User: The target is the toxin component of a Fic family toxin-antitoxin system from Actinomycetes.

Target sequence: MSPVIRVDVGWVLQIQSAISPLNVPIADWGVLGFMADRHKFERERGVLYYEEPASRAATFLHTALLLRPFTDYNLVVGWSCTSQYMHVSGQPLQAKDDDLYELAQAVRAQEADLRTIAQRLEAWRTG

Starting antibody Fv: VH: QVQLVESGGGLVQPGRSLRLSCAASGFSKIFSALHWVRQVPGKGLEWVSGISAFENSKVYADFVKGRFTIARDNAKNSLFLQMNSLRAEDTALYYCAKVTLGYYSSGFYFDVWGQGTTVTVSS VL: AIQMTQSPSSLSASVGDRVTITCRTSQTDSKYFNWYQQKPGKAPKLLIYDGSKLQSGVPSRFSGSGYGTDFTLTISSLQPEDFATYFCQQFYSKRAAFGQGTKVEIK

Modelled complex:
């Protein structure tokens, strides 16, 4: 029912610039491109890999934590992208910092995957 | 609320080492970067070092390079500064200070300070 | 390294005076420029952030302005509690620096 929101690298960089000093370097431009595009990858023509807003939003946090497109602030940028994507998809979030910290540690340790992120996002919706 | 309490200061001879601690409470482990700032008695403030929240990325002032090491232990809510090869000019009051990070945060500044711990480097 | 130079290093003023403190930074495209007040025996207290934004709870007689590398803190009508030392401070690329301070003393 809700339209699929598609974003790009410019959107990610605007979010990054709102969080941290403008000159924090990009560590890997290829990973940044992947982070920006992953949510809208198609399994087949017209069929997305990530069919639910929470699954699409989870791709930003997951990619940022594991592949580290920036030299620093990857959790903050990744989470901000995930949270903003849920907001523009009509599903705003509210999460406690300690809960997000525990999820991020689990993802970095590869004890939690994209599905786990998406399930937590669904539980944190306010609307 | 966020509280920062420094300890570990004291009198040491030049060339020796000292480890400062900062007990922190009430802060976000994700959205709080932690820093050391020092002040020579009767003089100005001097930034020493910082460590990012989750990534634990470390930065140092040029004068510190190679002698001091910053670390944080989020399980114990603690920040540390290992100071080696101390010199007389390292004599100062050392503050622990916090910076809040986040999307739409209302600025980028030291929002909480501790009371400081005094380091005196003297023969 | 960020170089920050405050002027003057000290000044004497009377209650009711308008006080102006300037700070120049070596960073030509400066963001995250802040002003702090420090009283003896106390940690610094934030007054102004992002060059001109007043921190919650700070009296409106404090104001900040600036462009490029030159920034100014103004106290429009000095009060007895404003006798203190003032510092400019900046973040750039995760690093920080402070000006050397300006001591405001009672005349």
């Amino acid at each position: 029912m809700s339209p699929v929101i598609r974003v790009d690298v410019g959107w990610v960089l605007q979010i990054q610039s709102a969080i941290s000093p403008l000159n924090v370097p990009i560590a890997d431009w290829g990973v940044l491109g992947f982070m920006a595009d992953r949510h809208k990858f198609e399994r087949e023509r017209g069929v997305l890999y990530y069919e639910e807003p929470a699954s699409r939003a989870a791709t930003f946090l997951h990619t940022a934590l594991l592949l580290r497109p920036f030299t620093d602030y990857n959790l903050v940028v990744g989470w901000s992208c995930t949270s903003q994507y849920m907001h523009v998809s009509g599903q705003p979030l509210q999460a406690k910092d300690d809960d997000l910290y525990e999820l991020a540690q689990a993802v970095r340790a590869q004890e939690a995957d994209l599905r786990t992120i998406a399930q937590r996002l669904e539980a944190w919706r306010t609307g | 609320q966020v509280q920062l309490v420094e300890s570990g200061g004291g009198l040491v001879q030049p060339g020796r080492s000292l480890r400062l601690s900062c007990a922190a409470s009430g802060f976000s482990k994700i959205f709080s970067a932690l820093h050391w700032v020092r002040q020579v008695p009767g003089k100005g403030l001097e930034w020493v070092s910082g460590i990012s929240a989750f990534e634990n990325s470390k930065v140092y002032a040029d004068f510190v390079k190679g002698r001091f090491t910053i670390a944080r232990d989020n399980a114990k809510n603690s920040l540390f500064l290992q100071m080696n090869s101390l010199r007389a000019e390292d004599t100062a009051l050392y503050y622990c200070a916090k910076v809040t990070l986040g999307y739409y945060s209302s600025g980028f500044y030291f929002d909480v300070w501790g009371q400081g711990t005094t380091v005196t480097v003297s023969s | 390294a960020i170089q920050m130079t405050q002027s003057p290093s000290s000044l004497s003023a009377s209650v009711g005076d308008r006080v102006t403190i300037t700070c120049r930074t070596s960073q030509t495209d400066s963001k995250y420029f802040n002003w702090y007040q420090q009283k003896p025996g106390k940690a610094p207290k934030l007054l102004i952030y992002d060059g001109s934004k007043l921190q919650s709870g700070v009296p409106s007689r404090f104001s900040g302005s600036g462009y490029g590398t030159d920034f100014t803190l103004t106290i429009s009508s000095l009060q007895p509690e404003d006798f203190a030392t003032y510092f400019c401070q900046q973040f750039y690329s995760k690093r920080a620096a402070f000006g050397q301070g300006t001591k405001v003393e009672i005349k």

Model: All structures and binding effects here are computed, and would need experiments to confirm them.

User: With each chain numbered sequentially, judge the VH S52V/E55L mutant: does binding drop?

Model: Yes, predicted binding drops sharply. In CDR-H2, Glu55 forms a salt bridge with target Arg108 and hydrogen-bonds to the target backbone at Asn74 and Leu75, while Ser52 only grazes target Asp72. The mutant cannot be placed reliably. Leucine cannot make glutamate's polar bonds, a likely cause, though the valine may contribute.

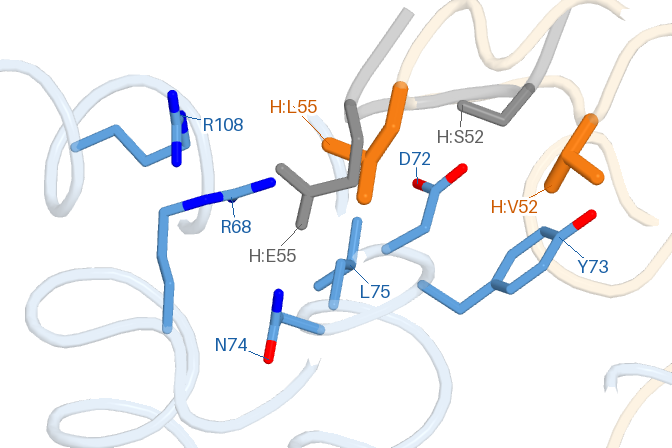
VH S52V/E55L, with old side chains gray, new ones orange, and target residues including Asp72, Asn74, Leu75 and Arg108 blue. Only one of the repeated predictions is pictured each time, with dashes for its possible hydrogen bonds; the text counts only contacts that most of the models share.

User: Characterise the effect of VL Y32K.

Model: Neutral: predicted binding is essentially unaltered. This CDR-L1 tyrosine lies against target Ser20 and Pro21, hydrogen-bonding to the Ser20 backbone. Lysine bonds to the Pro21 backbone instead and runs along target Pro21, Leu22 and Asn23, apparently an even trade.

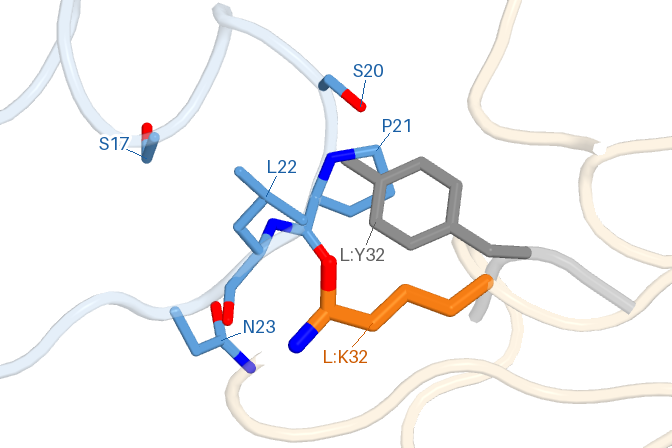
VL Y32K with target Ser20, Pro21, Leu22 and Asn23.

User: Consider VH F108L. Does it raise, lower or preserve binding?

Model: It is predicted to preserve it. The CDR-H3 phenylalanine rests on target Pro21, whereas leucine just brushes target Ser20, so the ring's contact seems dispensable.

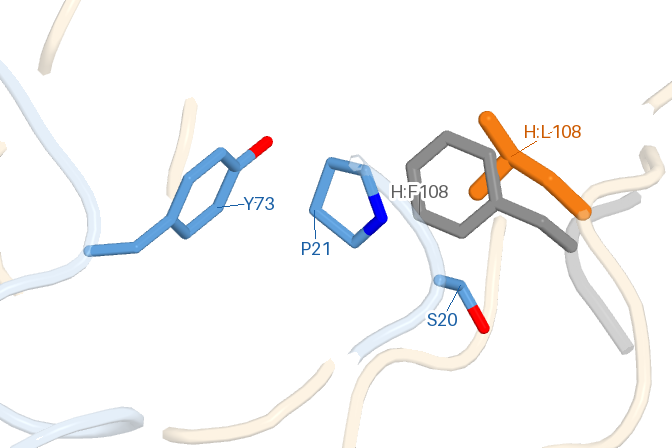
VH F108L with target Ser20, Pro21 and Tyr73.

User: Would VH K29Y bind better or worse than the best design so far?

Model: Worse, by prediction, so the starting design stays. The CDR-H1 lysine leans on target Tyr101, but tyrosine finds no lasting contact, and VL Tyr32 also loses its packing against target Ser20. A flexible chain may fit beside that target ring more easily than another ring does.

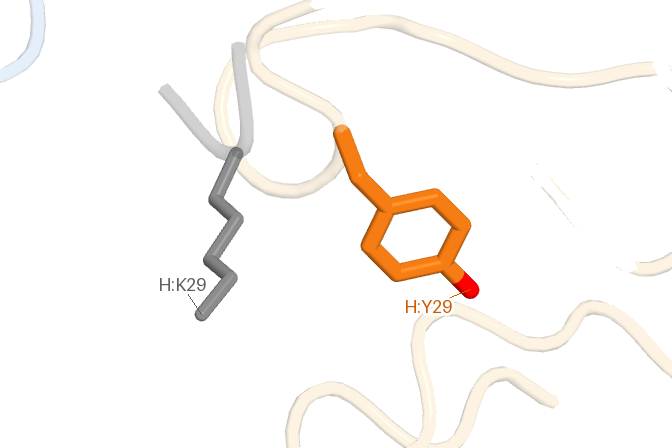
VH K29Y, with the old binder laid onto the new pose and no target residue near enough to draw.

User: Judge VH A33E: does binding drop?

Model: No, predicted binding climbs, and the change is carried forward. Alanine at this CDR-H1 position has no stable contact, while the longer glutamate hydrogen-bonds to target Tyr73, plausibly explaining the gain. Elsewhere, VH framework residue Asn74 settles against target Tyr101, and VH Phe31 loses contact with target Leu100.

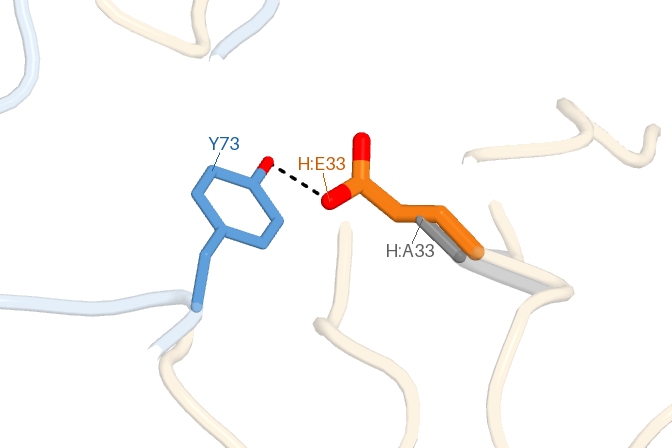
VH A33E with target Tyr73.

User: Characterise the effect of VL Y32L/F91H.

Model: Unfavourable: modelled binding suffers. In the best design so far, VL Tyr32 and Phe91, the latter in CDR-L3, both press against target Leu22. Leucine keeps no consistent contact, and histidine only skims target Pro21. Losing hydrophobic cover on Leu22 may be the cost, but neither change can be singled out.

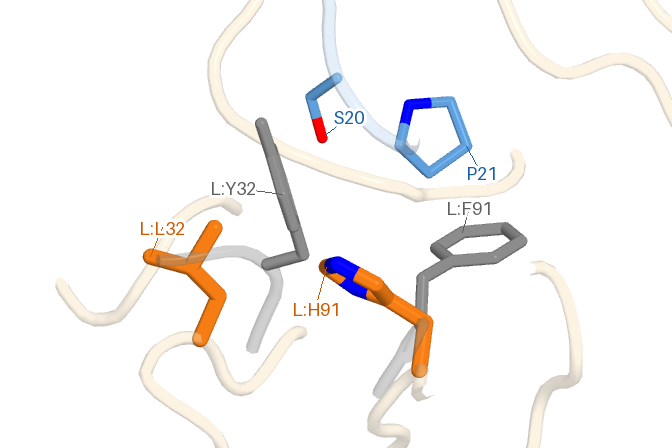
VL Y32L/F91H with target Ser20 and Pro21, the old binder laid onto the new pose.

User: Consider VH Y103R. Does it raise, lower or preserve binding?

Model: It preserves predicted binding. The CDR-H3 tyrosine sits against the target's helical residues Ile15, Ala18 and Ser80, while arginine hardly reaches target Ser83. The contacts don't explain why losing that packing costs so little.

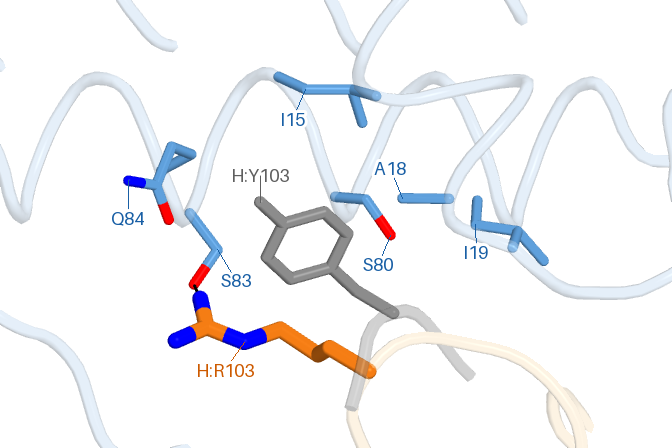
VH Y103R with target Ile15, Ala18, Ser80 and Ser83.

User: Would VH I30V bind better or worse than the best design so far?

Model: Better, by prediction, and it is kept alongside VH A33E. Both side chains at this CDR-H1 position nestle against target Leu75, Leu100 and Tyr101, and VH Phe31 now regains target Leu100. The smaller valine may let the loop settle more snugly on this hydrophobic patch.

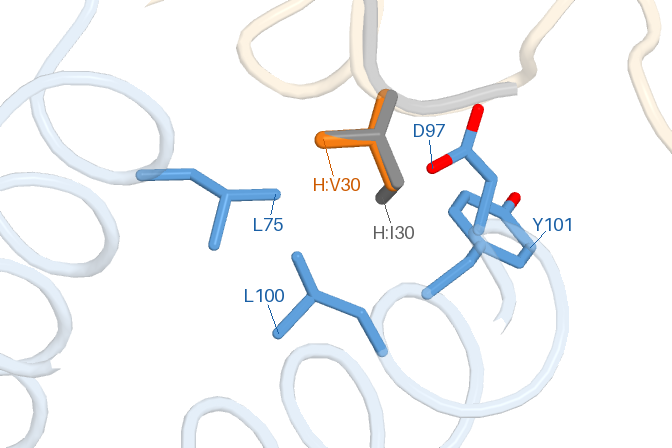
VH I30V with target Leu75, Asp97, Leu100 and Tyr101.

User: Judge VH E55K/VL D29E: does binding drop?

Model: Yes, computed binding falls steeply, and no dependable pose emerges. VL Asp29, in CDR-L1, has no regular contact to lose. VH Glu55, although close to the like-charged target Asp72, pairs with target Arg108 and bonds to the Asn74 and Leu75 backbone. Lysine would bring positive charge toward Arg108, making it the likelier cause, though it is not tested alone.

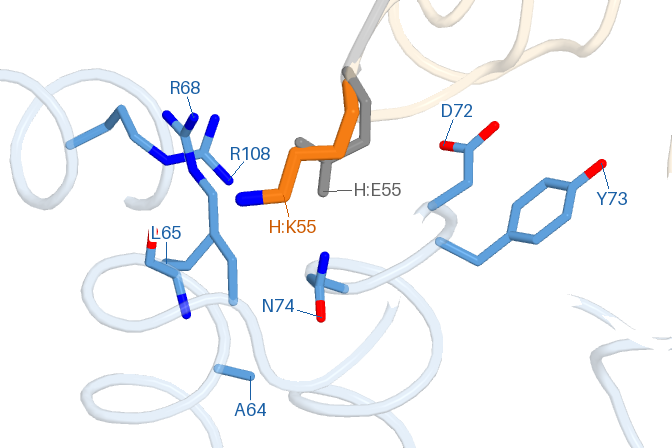
VH E55K laid onto the earlier design's pose, with target Arg68, Asp72, Asn74 and Arg108.

User: Characterise the effect of VL Y32F.

Model: Neutral: expected binding is about the same. Either ring rests on target Pro21, suggesting that the tyrosine hydroxyl adds little here.

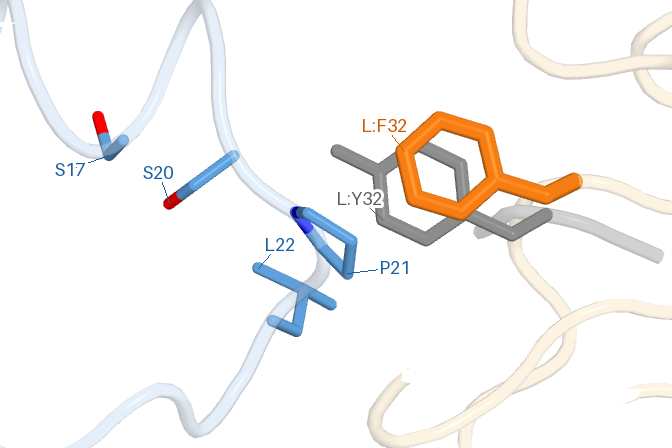
VL Y32F with target Ser20, Pro21 and Leu22.

User: Consider VH S57Y/VL K94I. Does it raise, lower or preserve binding?

Model: It lowers predicted binding. In CDR-H2, tyrosine packs against target Asp72, which serine only grazes. In CDR-L3, however, lysine's salt bridge to that aspartate gives way to isoleucine's glancing contact with target Tyr73. The lost charge pairing may outweigh the new packing, though the two effects are not separated.

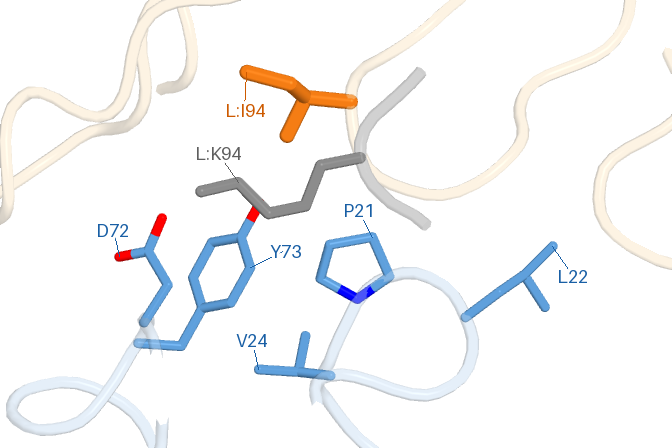
VL K94I with target Val24, Asp72 and Tyr73.

User: Would VH Y103K/VL D29H bind better or worse than the best design so far?

Model: Neither; the prediction is about the same. VH Tyr103 covers target Ile15, Ala18, Ile19, Ser80 and Gln84, while lysine merely brushes target Ile19 and Ala95. VL position 29 has no persistent contact either way. Again, the tyrosine's packing appears expendable.

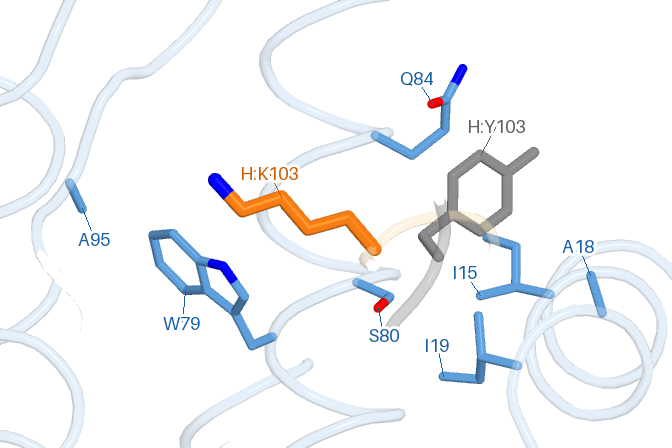
VH Y103K with target Ile15, Ala18, Ile19, Ser80, Gln84 and Ala95.

User: Judge VH L101I/VL Y32N: does binding drop?

Model: No, modelled binding climbs, and both changes are kept. In CDR-H3, isoleucine retains leucine's contact with target Tyr73. VL Asn32 stays against target Pro21 and adds a hydrogen bond to its backbone. That bond or isoleucine's different branching could help, but VL Y32K makes such a bond without a gain, so the credit stays with the pair.

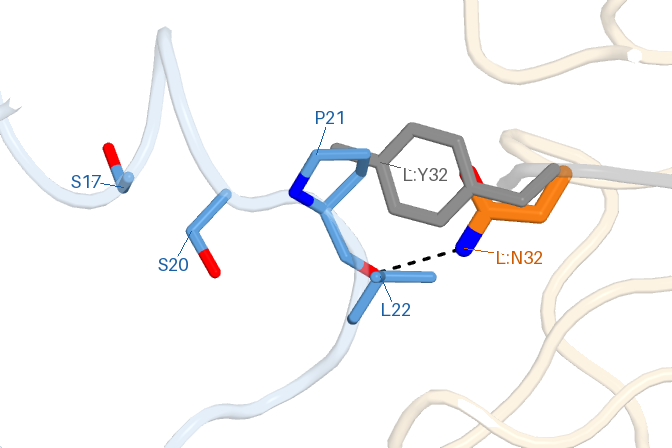
VL Y32N with target Ser20, Pro21 and Leu22.

User: Characterise the effect of VH S57T.

Model: Neutral: predicted binding holds steady, and serine stays. In the best design so far, its hydroxyl hydrogen-bonds to target Asp72, as threonine's does. VH Glu33 gains packing against target Tyr73 and VH Glu55 a hydrogen bond to target Asn74, without evident benefit.

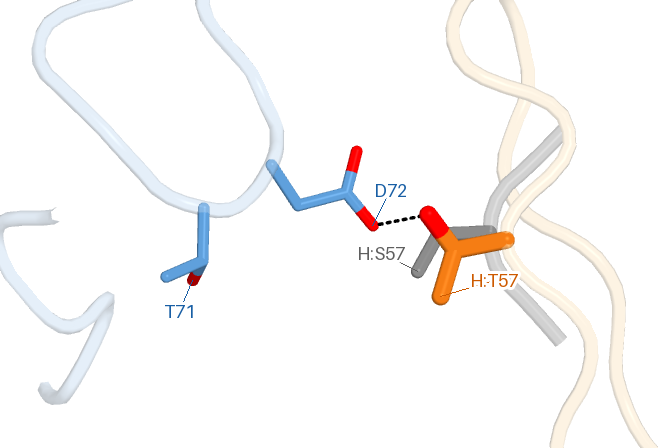
VH S57T with target Thr71 and Asp72.

User: Consider VH E33K. Does it raise, lower or preserve binding?

Model: It greatly lowers predicted binding. Lysine still hydrogen-bonds to target Tyr73 and also lies against it, but the binder shifts. The salt bridges from VH Glu55 to target Arg108 and from VL Lys94 to target Asp72 disappear, as does the packing of VH Asn74 against target Tyr101. The reversed charge or longer chain seems to unsettle the wider interface.

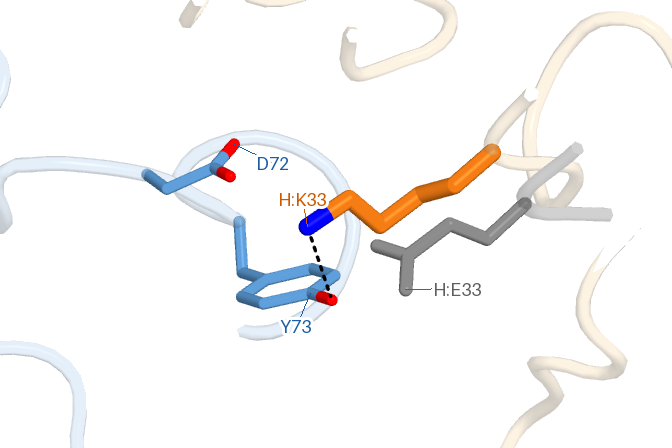
VH E33K with target Asp72 and Tyr73.

User: Would VH Y103N bind better or worse than the best design so far?

Model: Neither; computed binding is similar, and tyrosine stays. Asparagine gives up the tyrosine's packing on the target helices. VH Tyr104 also loses its hydrogen bond to target Gln84, and VH Asn74 its packing against target Tyr101. VL Tyr92 gains a hydrogen bond to target Asn23, which may partly compensate.

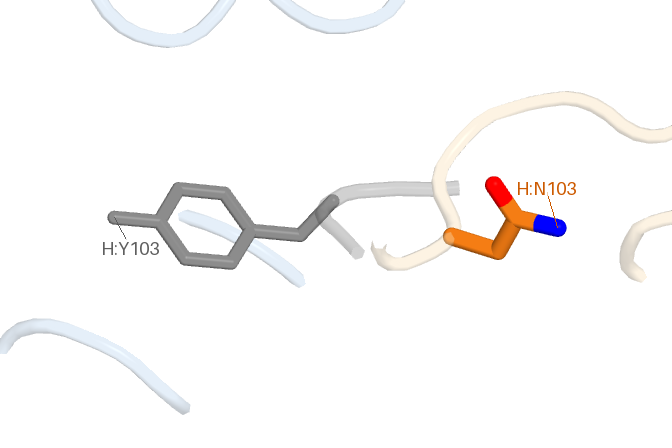
VH Y103N, with the old binder laid onto the new pose and no target residue near enough to draw.

User: Which design is best overall?

Model: The one carrying VH I30V/A33E/L101I and VL Y32N. It is predicted to bind far better than the start, with a confidently modelled interface.

Final design: VH: QVQLVESGGGLVQPGRSLRLSCAASGFSKVFSELHWVRQVPGKGLEWVSGISAFENSKVYADFVKGRFTIARDNAKNSLFLQMNSLRAEDTALYYCAKVTIGYYSSGFYFDVWGQGTTVTVSS VL: AIQMTQSPSSLSASVGDRVTITCRTSQTDSKNFNWYQQKPGKAPKLLIYDGSKLQSGVPSRFSGSGYGTDFTLTISSLQPEDFATYFCQQFYSKRAAFGQGTKVEIK

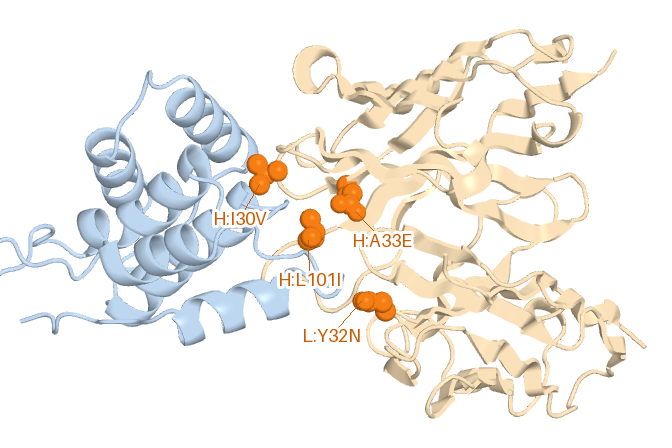
The whole final complex, with the target pale blue, the binder pale orange and side chains that differ from the start as orange spheres.

User: What does this target want from a binder?

Model: The predictions favour polar partners around target residues Asp72 to Leu75: glutamate at VH 33 for Tyr73, glutamate at VH 55 for the backbone and nearby Arg108, and lysine at VL 94 plus serine or threonine at VH 57 for Asp72. The case for VH 55 and VL 94 rests on paired changes.

They also favour compact hydrophobic packing on target Leu75, Leu100 and Tyr101, with valine at VH 30 and lysine at VH 29. VH Phe31 and Phe54 border that patch but are never varied. Isoleucine at VH 101, on target Tyr73, and asparagine at VL 32, on target Pro21, are favoured together. VH 103 tolerates arginine, lysine or asparagine despite tyrosine's broad contact, and VH 108 accepts leucine.

The predictions argue against lysine at VH 33, tyrosine at VH 29, and combinations that remove VH Glu55, VL Lys94 or both aromatic rings at VL 32 and 91.